Side-chain changes in a minibinder against a glyoxalase-family protein

The target is a Glyoxalase/Bleomycin resistance protein/Dihydroxybiphenyl dioxygenase from Microbotryomycetes, possibly just one domain of it.

Target sequence: MVRRSNGVLTRSNVDSDFPQPQQASQLPKISHVLELILYASHLPRSVDFYRSTLRLGEPFLSSDRIAGFSLGNGTTLLLFQRGSTTKVLPMRAPHAPNPFKTPAIIPAHGLSDKDDQVRLKTHFALAVDKPEDVDAWERELGEKGVPLLGKVQWPGGGRSVYFSDPDEHVGELASHGIWPHY

Starting binder, 63 residues: MIRMVKENLGDRLQVTLEDAETGKPKPIMWFPPNITDEQIRNFAKYVLESYPDKDLQEYRKRL

Backbone model:
Amino acid sequence: MVRRSNGVLTRSNVDSDFPQPQQASQLPKISHVLELILYASHLPRSVDFYRSTLRLGEPFLSSDRIAGFSLGNGTTLLLFQRGSTTKVLPMRAPHAPNPFKTPAIIPAHGLSDKDDQVRLKTHFALAVDKPEDVDAWERELGEKGVPLLGKVQWPGGGRSVYFSDPDEHVGELASHGIWPHY
Amino acid sequence: MIRMVKENLGDRLQVTLEDAETGKPKPIMWFPPNITDEQIRNFAKYVLESYPDKDLQEYRKRL
């Protein structure tokens, strides 16, 4: 099936035919969160947890600095070795022309090795489908010795179970019914 | 108005936040049986912070 998008002509492609109707350009929509980043004090330990305990399978990306997992809907979980993102990075080759008027840089970000407050740094939620799926994961995490922090049955019908990952990030597995929009 | 009701189930503690007039439960929570009252309050503050329910938000402010 051929789907036609009405709406975008580049201005540089309109050269001689006047008047050409201006396509009303819709601002492209931001659709979803593409990636979640968690910092790990010991990357191999966290890789094992997400690969094997949360059963995300083999990372599609793995190095001493970073591991990446596909979550199946175009969303990525990235695990960064703590202390490995503390340098400012240039965004372009040193001698390439800069097509922008401002320098492109990546600021330093993430946690240093000396940050002792891992458990207060992030919370994240990963989706499952039904409330009963939360119960199944609660049992699996409990059997694997994962610290469980609490379980909630929400008024909208959804369920959540809260757990600690290896760095005491507060993880959540949540079904439909926890938000009006999920 | 919301009230907290605790029930010890042996292997877990059940904590219900319910409408005080009707007794209708809103969130029901479960914890290990050795959880402290302070930990329950902190967990409730945490999970309710963004939940879109007026009565629960008023209750959260009192925790």

All structures and binding changes here come from computer predictions, not measurements.

Y46→S/L48→Y is predicted to weaken binding drastically, and the mutant has no reliable bound model. In the parent sequence, the binder's helical Y46 hydrogen-bonds to target H123 and rests against H123, Y162 and V170, while binder L48 only grazes target W154. Serine is probably too small to replace that ring, though the added bulk at 48 could also contribute.

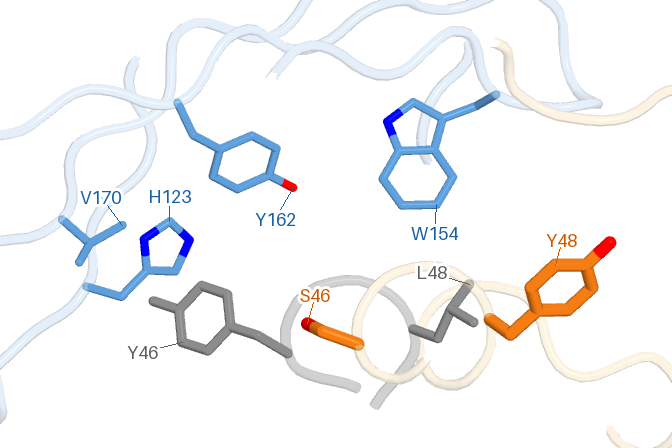
Y46→S/L48→Y laid onto the parent's pose near target H123, W154, Y162 and V170, with old side chains gray, new ones orange and target residues blue. Each close-up shows one of several predicted models, with close polar atoms joined by dashes; the discussion ignores those that don't recur across predictions.

Honestly, the K26→I/P32→I/F43→Y mutant looks like a big step backward in predicted binding, with no convincing placement on the target. Binder K26 and P32 are peripheral, but F43 reaches from the first helix to target L149, G150, V152 and Y162. A hydroxyl may be costly to bury on that largely nonpolar patch, although the isoleucines can't be cleared of blame.

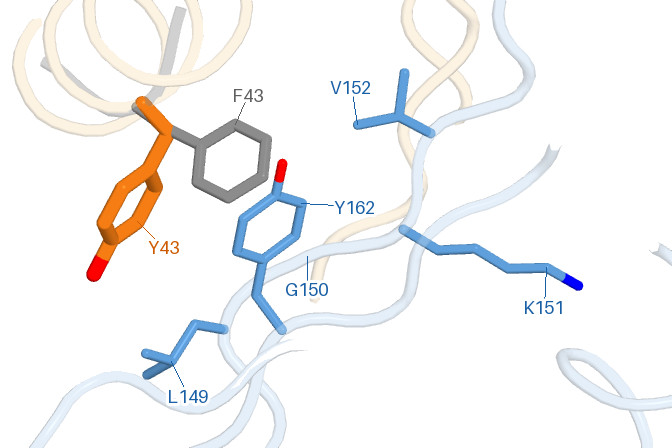
F43→Y overlaid on the parent's pose, with target L149, G150, K151, V152 and Y162.

P27→E/F43→L renders the binder much less sticky in the model, which can't settle on a complex. Binder P27, in the third strand, normally leans on target P155. Glutamate puts a charge at that nonpolar contact, while leucine gives up the broad, flat face of F43. Either could account for the loss.

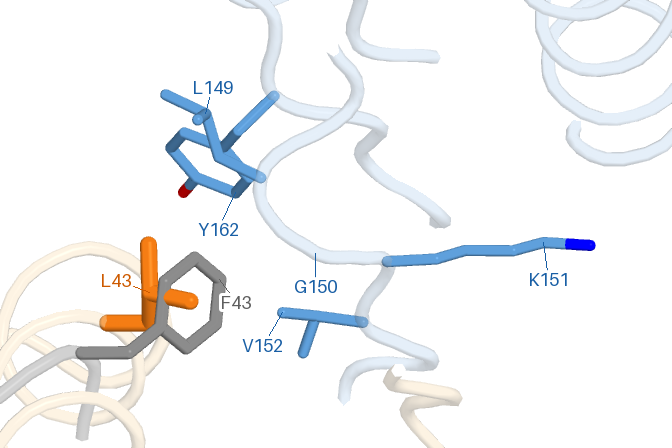
F43→L placed in the parent's pose beside target L149, G150, K151, V152 and Y162.

With P27→I/Y51→K, the binder likely ranks far below the parent sequence, and its bound position is uncertain. The original residues both touch target P155, and the binder's loop residue Y51 also covers target W154. Isoleucine stays nonpolar, so my suspicion falls more on trading an aromatic ring for a flexible, charged lysine, but the two aren't tested separately.

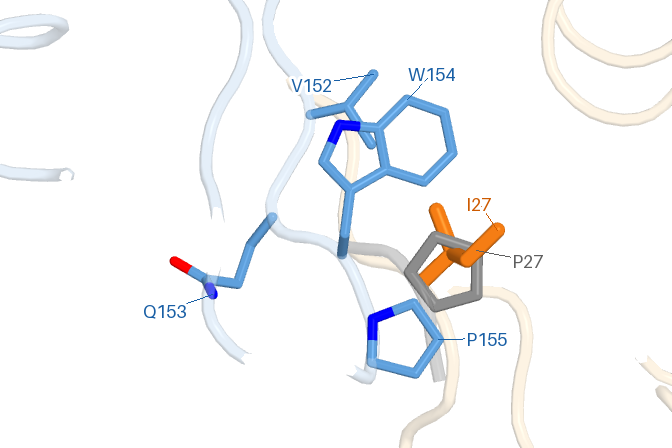
P27→I with target V152, Q153, W154 and P155.

Next is F31→W/P52→V. Predicted call: sharply reduced binding, without a dependable docked structure. Binder F31 lies over target G150, and binder P52 sits against target W179. Glycine has no side chain, so a ring can approach its backbone closely, but tryptophan may be too large for the space. Losing proline could also loosen the binder's loop.

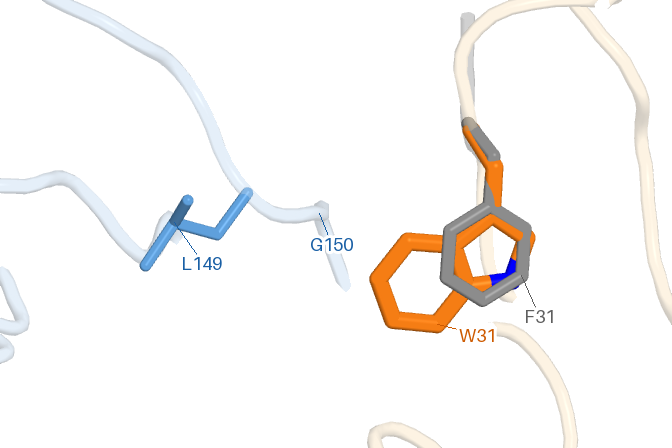
F31→W superimposed on the parent's pose, near target L149 and G150.

The thing to know about E21→K/P27→M/Y46→F is that it strengthens the predicted interaction. Where P27 met only target P155, the longer M27 reaches V152 and W154 as well. Binder F46 gives up the hydrogen bond to target H123 but stays against H123, Y162 and V170, so the hydroxyl appears dispensable. Binder position 21 has no lasting target contact either way. The methionine's wider nonpolar reach is a plausible source of the gain, though it isn't isolated. All three changes enter the parent sequence.

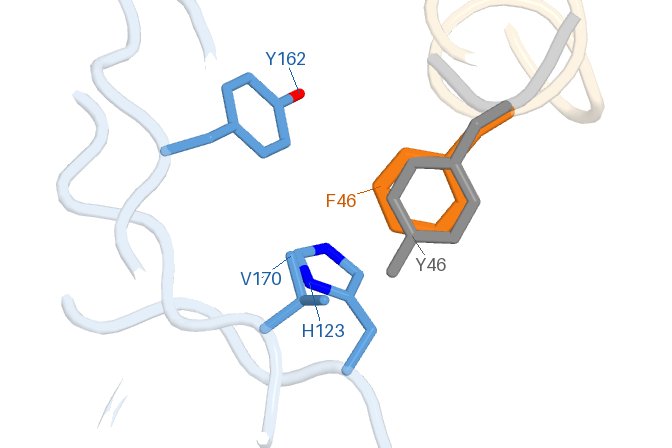
Y46→F with target H123, Y162 and V170.

F46→L/S50→W weakens predicted binding severely, leaving no trustworthy complex. Leucine takes away the ring that meets target H123, Y162 and V170, and tryptophan adds a lot of bulk where binder S50 just brushes target W179. Together with the serine mutant, this suggests position 46 needs an aromatic side chain, although crowding at 50 is another possibility.

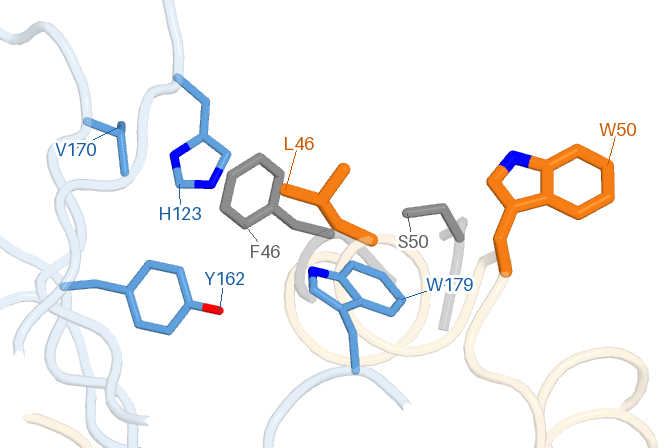
F46→L/S50→W with target H123, Y162, V170 and W179.

Frankly, F43→L/V47→P looks like a major setback in the prediction, which finds no clear binding mode. Besides shrinking F43, it removes binder V47 from its place against target W154 and Y162. Proline lacks the backbone NH that a helix uses for hydrogen bonding, so it may also distort the helix presenting positions 43 and 46.

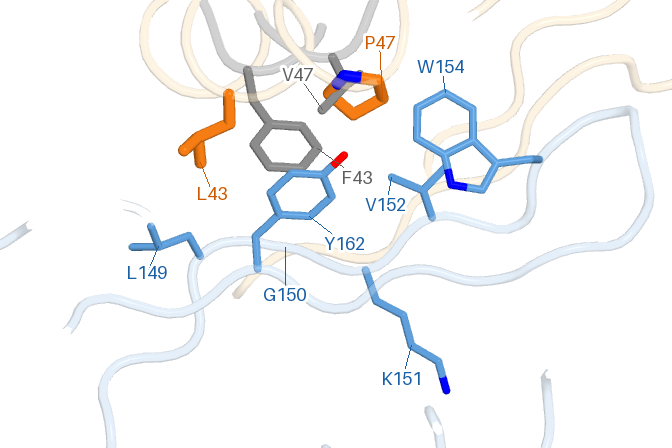
F43→L/V47→P set onto the parent's pose, with target L149, G150, K151, V152, W154 and Y162.

In the model, Q14→R/K26→M makes the binder far less sticky, and no placement is convincing. Binder Q14, in the second strand, makes no persistent contact with the target, and K26 only skims target W154 and P155. These contacts don't explain so large a drop.

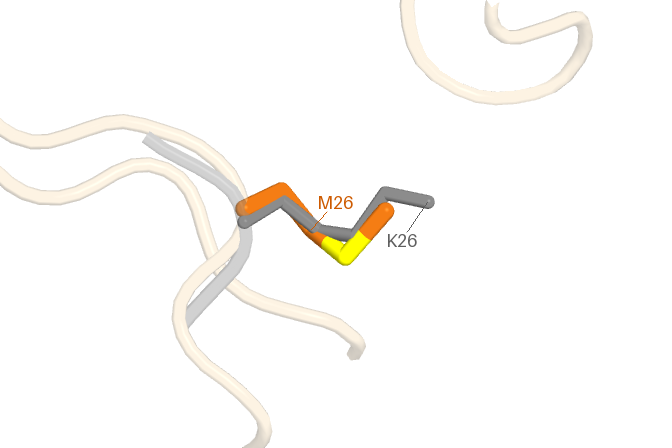
K26→M laid onto the parent's pose, with no target residue near enough to draw.

With F31→R/L56→P, expected binding falls well below that of the parent sequence, and the complex is poorly defined. Arginine replaces the ring over target G150 with a long, charged chain, likely a poor match for that close fit. Binder L56 hardly meets target P155, but a proline there could disrupt the binder's second helix.

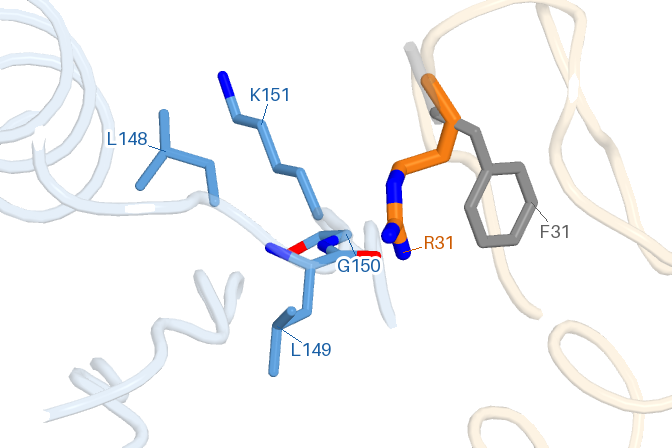
F31→R overlaid on the parent's pose beside target L148, L149, G150 and K151.

On to W30→F/L56→F, where the predicted call is reduced binding. Binder W30 forms a backbone hydrogen bond with target K151 and lies against K151 and Q153. F30 keeps the bond and the K151 packing but no longer reaches Q153. Binder F56 gains firmer contact with target P155, while binder V47 loses target W154. The new contact seems not to make up for those lost, and tryptophan's larger ring may be what spans both target side chains.

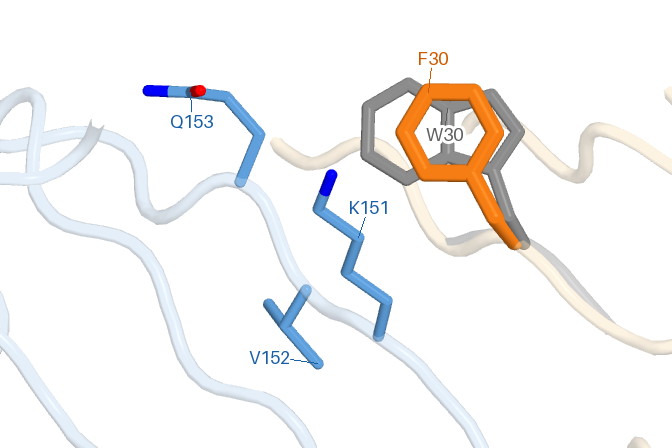
W30→F with target K151, V152 and Q153.

What matters about Q39→R/R41→K is that it strengthens the computed interaction. Both positions are in the binder's first helix, and neither holds a steady target contact before or after. The pair adds positive charge and might affect the helix itself, but the contacts offer no explanation. Both changes carry forward.

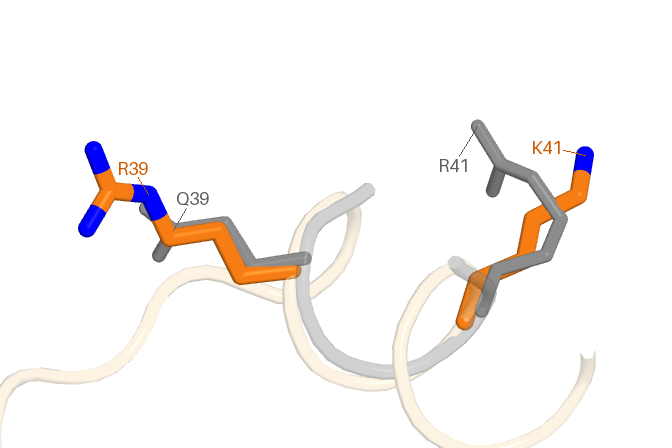
Q39→R/R41→K, with no target residue close enough to be shown.

P32→D/A44→V improves predicted binding. The binder's loop residue P32 had a glancing contact with target L148 that aspartate doesn't maintain, and helix position 44 stays out of regular contact. Elsewhere, binder M29 regains the packing against target V152 that it had in the starting design. The pair may subtly adjust how the third strand sits, though neither change can be credited alone. Both join the parent sequence.

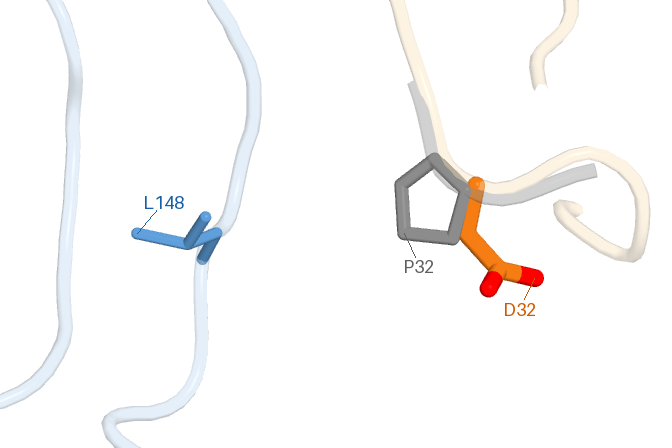
P32→D near target L148.

Honestly, F31→H/V47→Y/P52→S looks like a long step backward for predicted binding, with no credible docked arrangement. Histidine makes the ring over target G150 smaller and more polar. Tyrosine may overfill the spot valine occupies against target W154 and Y162. Serine replaces a proline that by now touches both target W179 and P180. Any of these could do the damage.

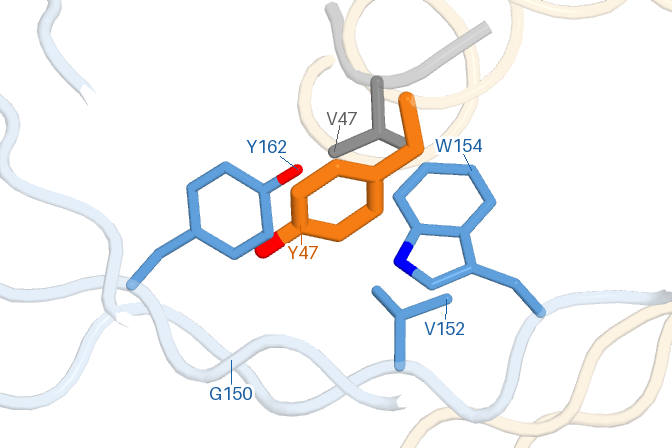
V47→Y placed in the parent's pose, with target G150, V152, W154 and Y162.

F31→I/L56→H leaves the binder much less sticky in the prediction. Where F31 lay against target G150, I31 only grazes L149 and G150. Binder H56 loses leucine's faint contact with target P155, and binder P52 loses target P180. Binder M27 picks up target P155 and V47 picks up target V152, apparently without compensating. Being hydrophobic may not be enough at 31, since a branched chain can't lie flat as a phenyl ring does.

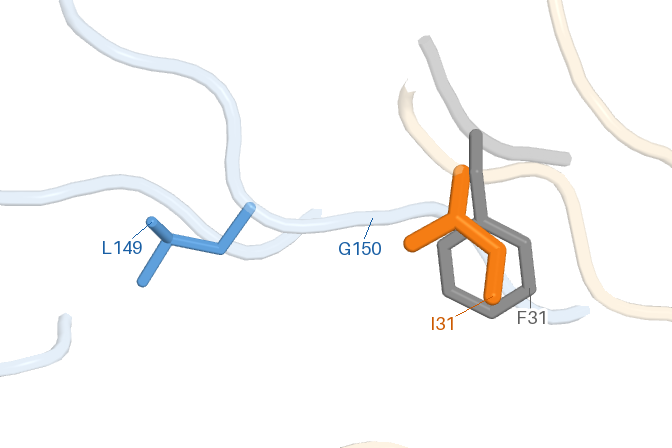
F31→I with target L149 and G150.

With M27→S/F31→E/S50→N, the binder is predicted to rank far beneath the parent sequence, and its position on the target is unresolved. Serine is too short to reproduce methionine's reach to target V152 and W154, and glutamate puts a charge over target G150. Those lost nonpolar contacts seem likelier causes than asparagine at 50, which sits at the margin near target W179.

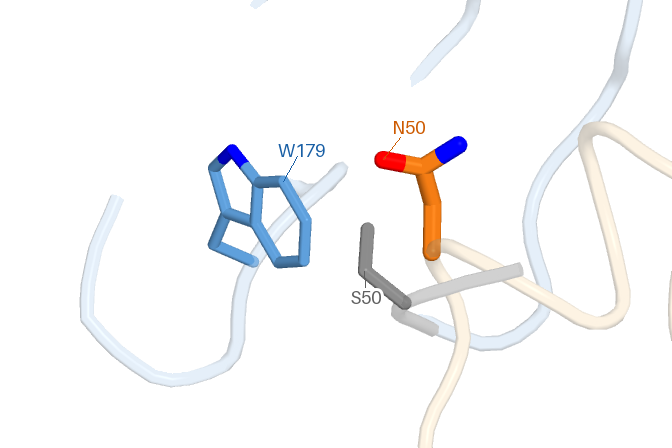
S50→N superimposed on the parent's pose, near target W179.

For W30→R/Y51→L, the predicted call is greatly reduced binding, with no reliable bound structure. Arginine replaces the ring lying along target K151 and Q153 and could repel the lysine. Leucine removes the aromatic cover from target W154 and P155. Both readings agree with the earlier mutants at these positions, but their shares can't be separated.

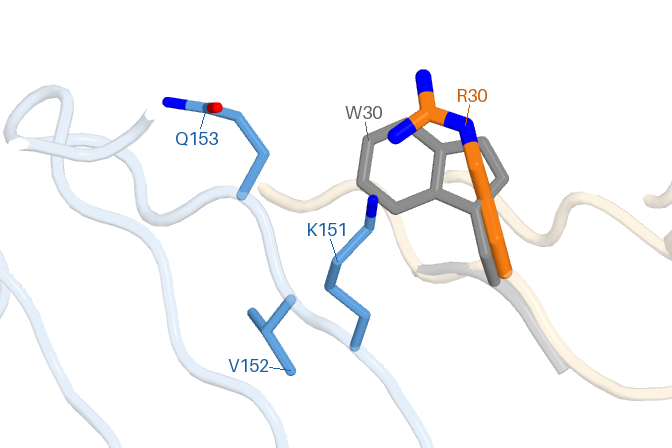
W30→R laid onto the parent's pose, with target K151, V152 and Q153.

The best design overall carries E21→K/P27→M/P32→D/Q39→R/R41→K/A44→V/Y46→F. Its predicted binding is far better than the starting binder's, and its interface is modelled with confidence.

Final sequence: MIRMVKENLGDRLQVTLEDAKTGKPKMIMWFDPNITDERIKNFVKFVLESYPDKDLQEYRKRL

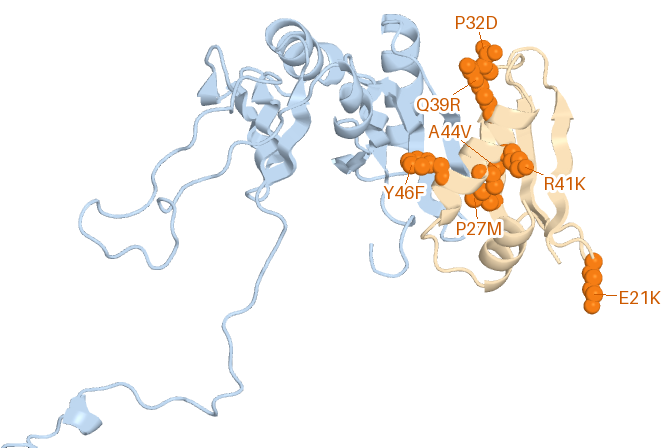
The whole final complex, with the target pale blue, the binder pale orange and side chains that differ from the start as orange spheres.

The predictions favor a binder that pairs a strand with the target's, through backbone hydrogen bonds from binder I28 to target Q153 and from binder W30 to target K151. Along that strand they favor flexible, nonpolar methionines at 27 and 29 against target V152, with M27 also reaching W154. They also favor tryptophan at 30 across target K151 and Q153, and phenylalanine at 31 over target G150.

From the binder's helix, the preferred set is F43 on target L149, G150, V152 and Y162, an aromatic ring at 46 on target H123, Y162 and V170, and a compact valine at 47 against target W154 and Y162. In the following loop, Y51 covers target W154 and P155, and P52 meets target W179 and P180. Polar side-chain bonds look less important: the final design lacks both the hydrogen bond to target H123 and the starting salt bridge from binder R12 to target E138, and it tolerates R12 near the like-charged target K151.

The predictions argue against charged or small polar residues at the nonpolar contacts, aliphatic replacements for the rings, extra bulk at 31, 43 or 47, and proline in the helices. Every mutant combines changes, so these preferences are inferences, and positions with little or no target contact can still shift the predicted result either way.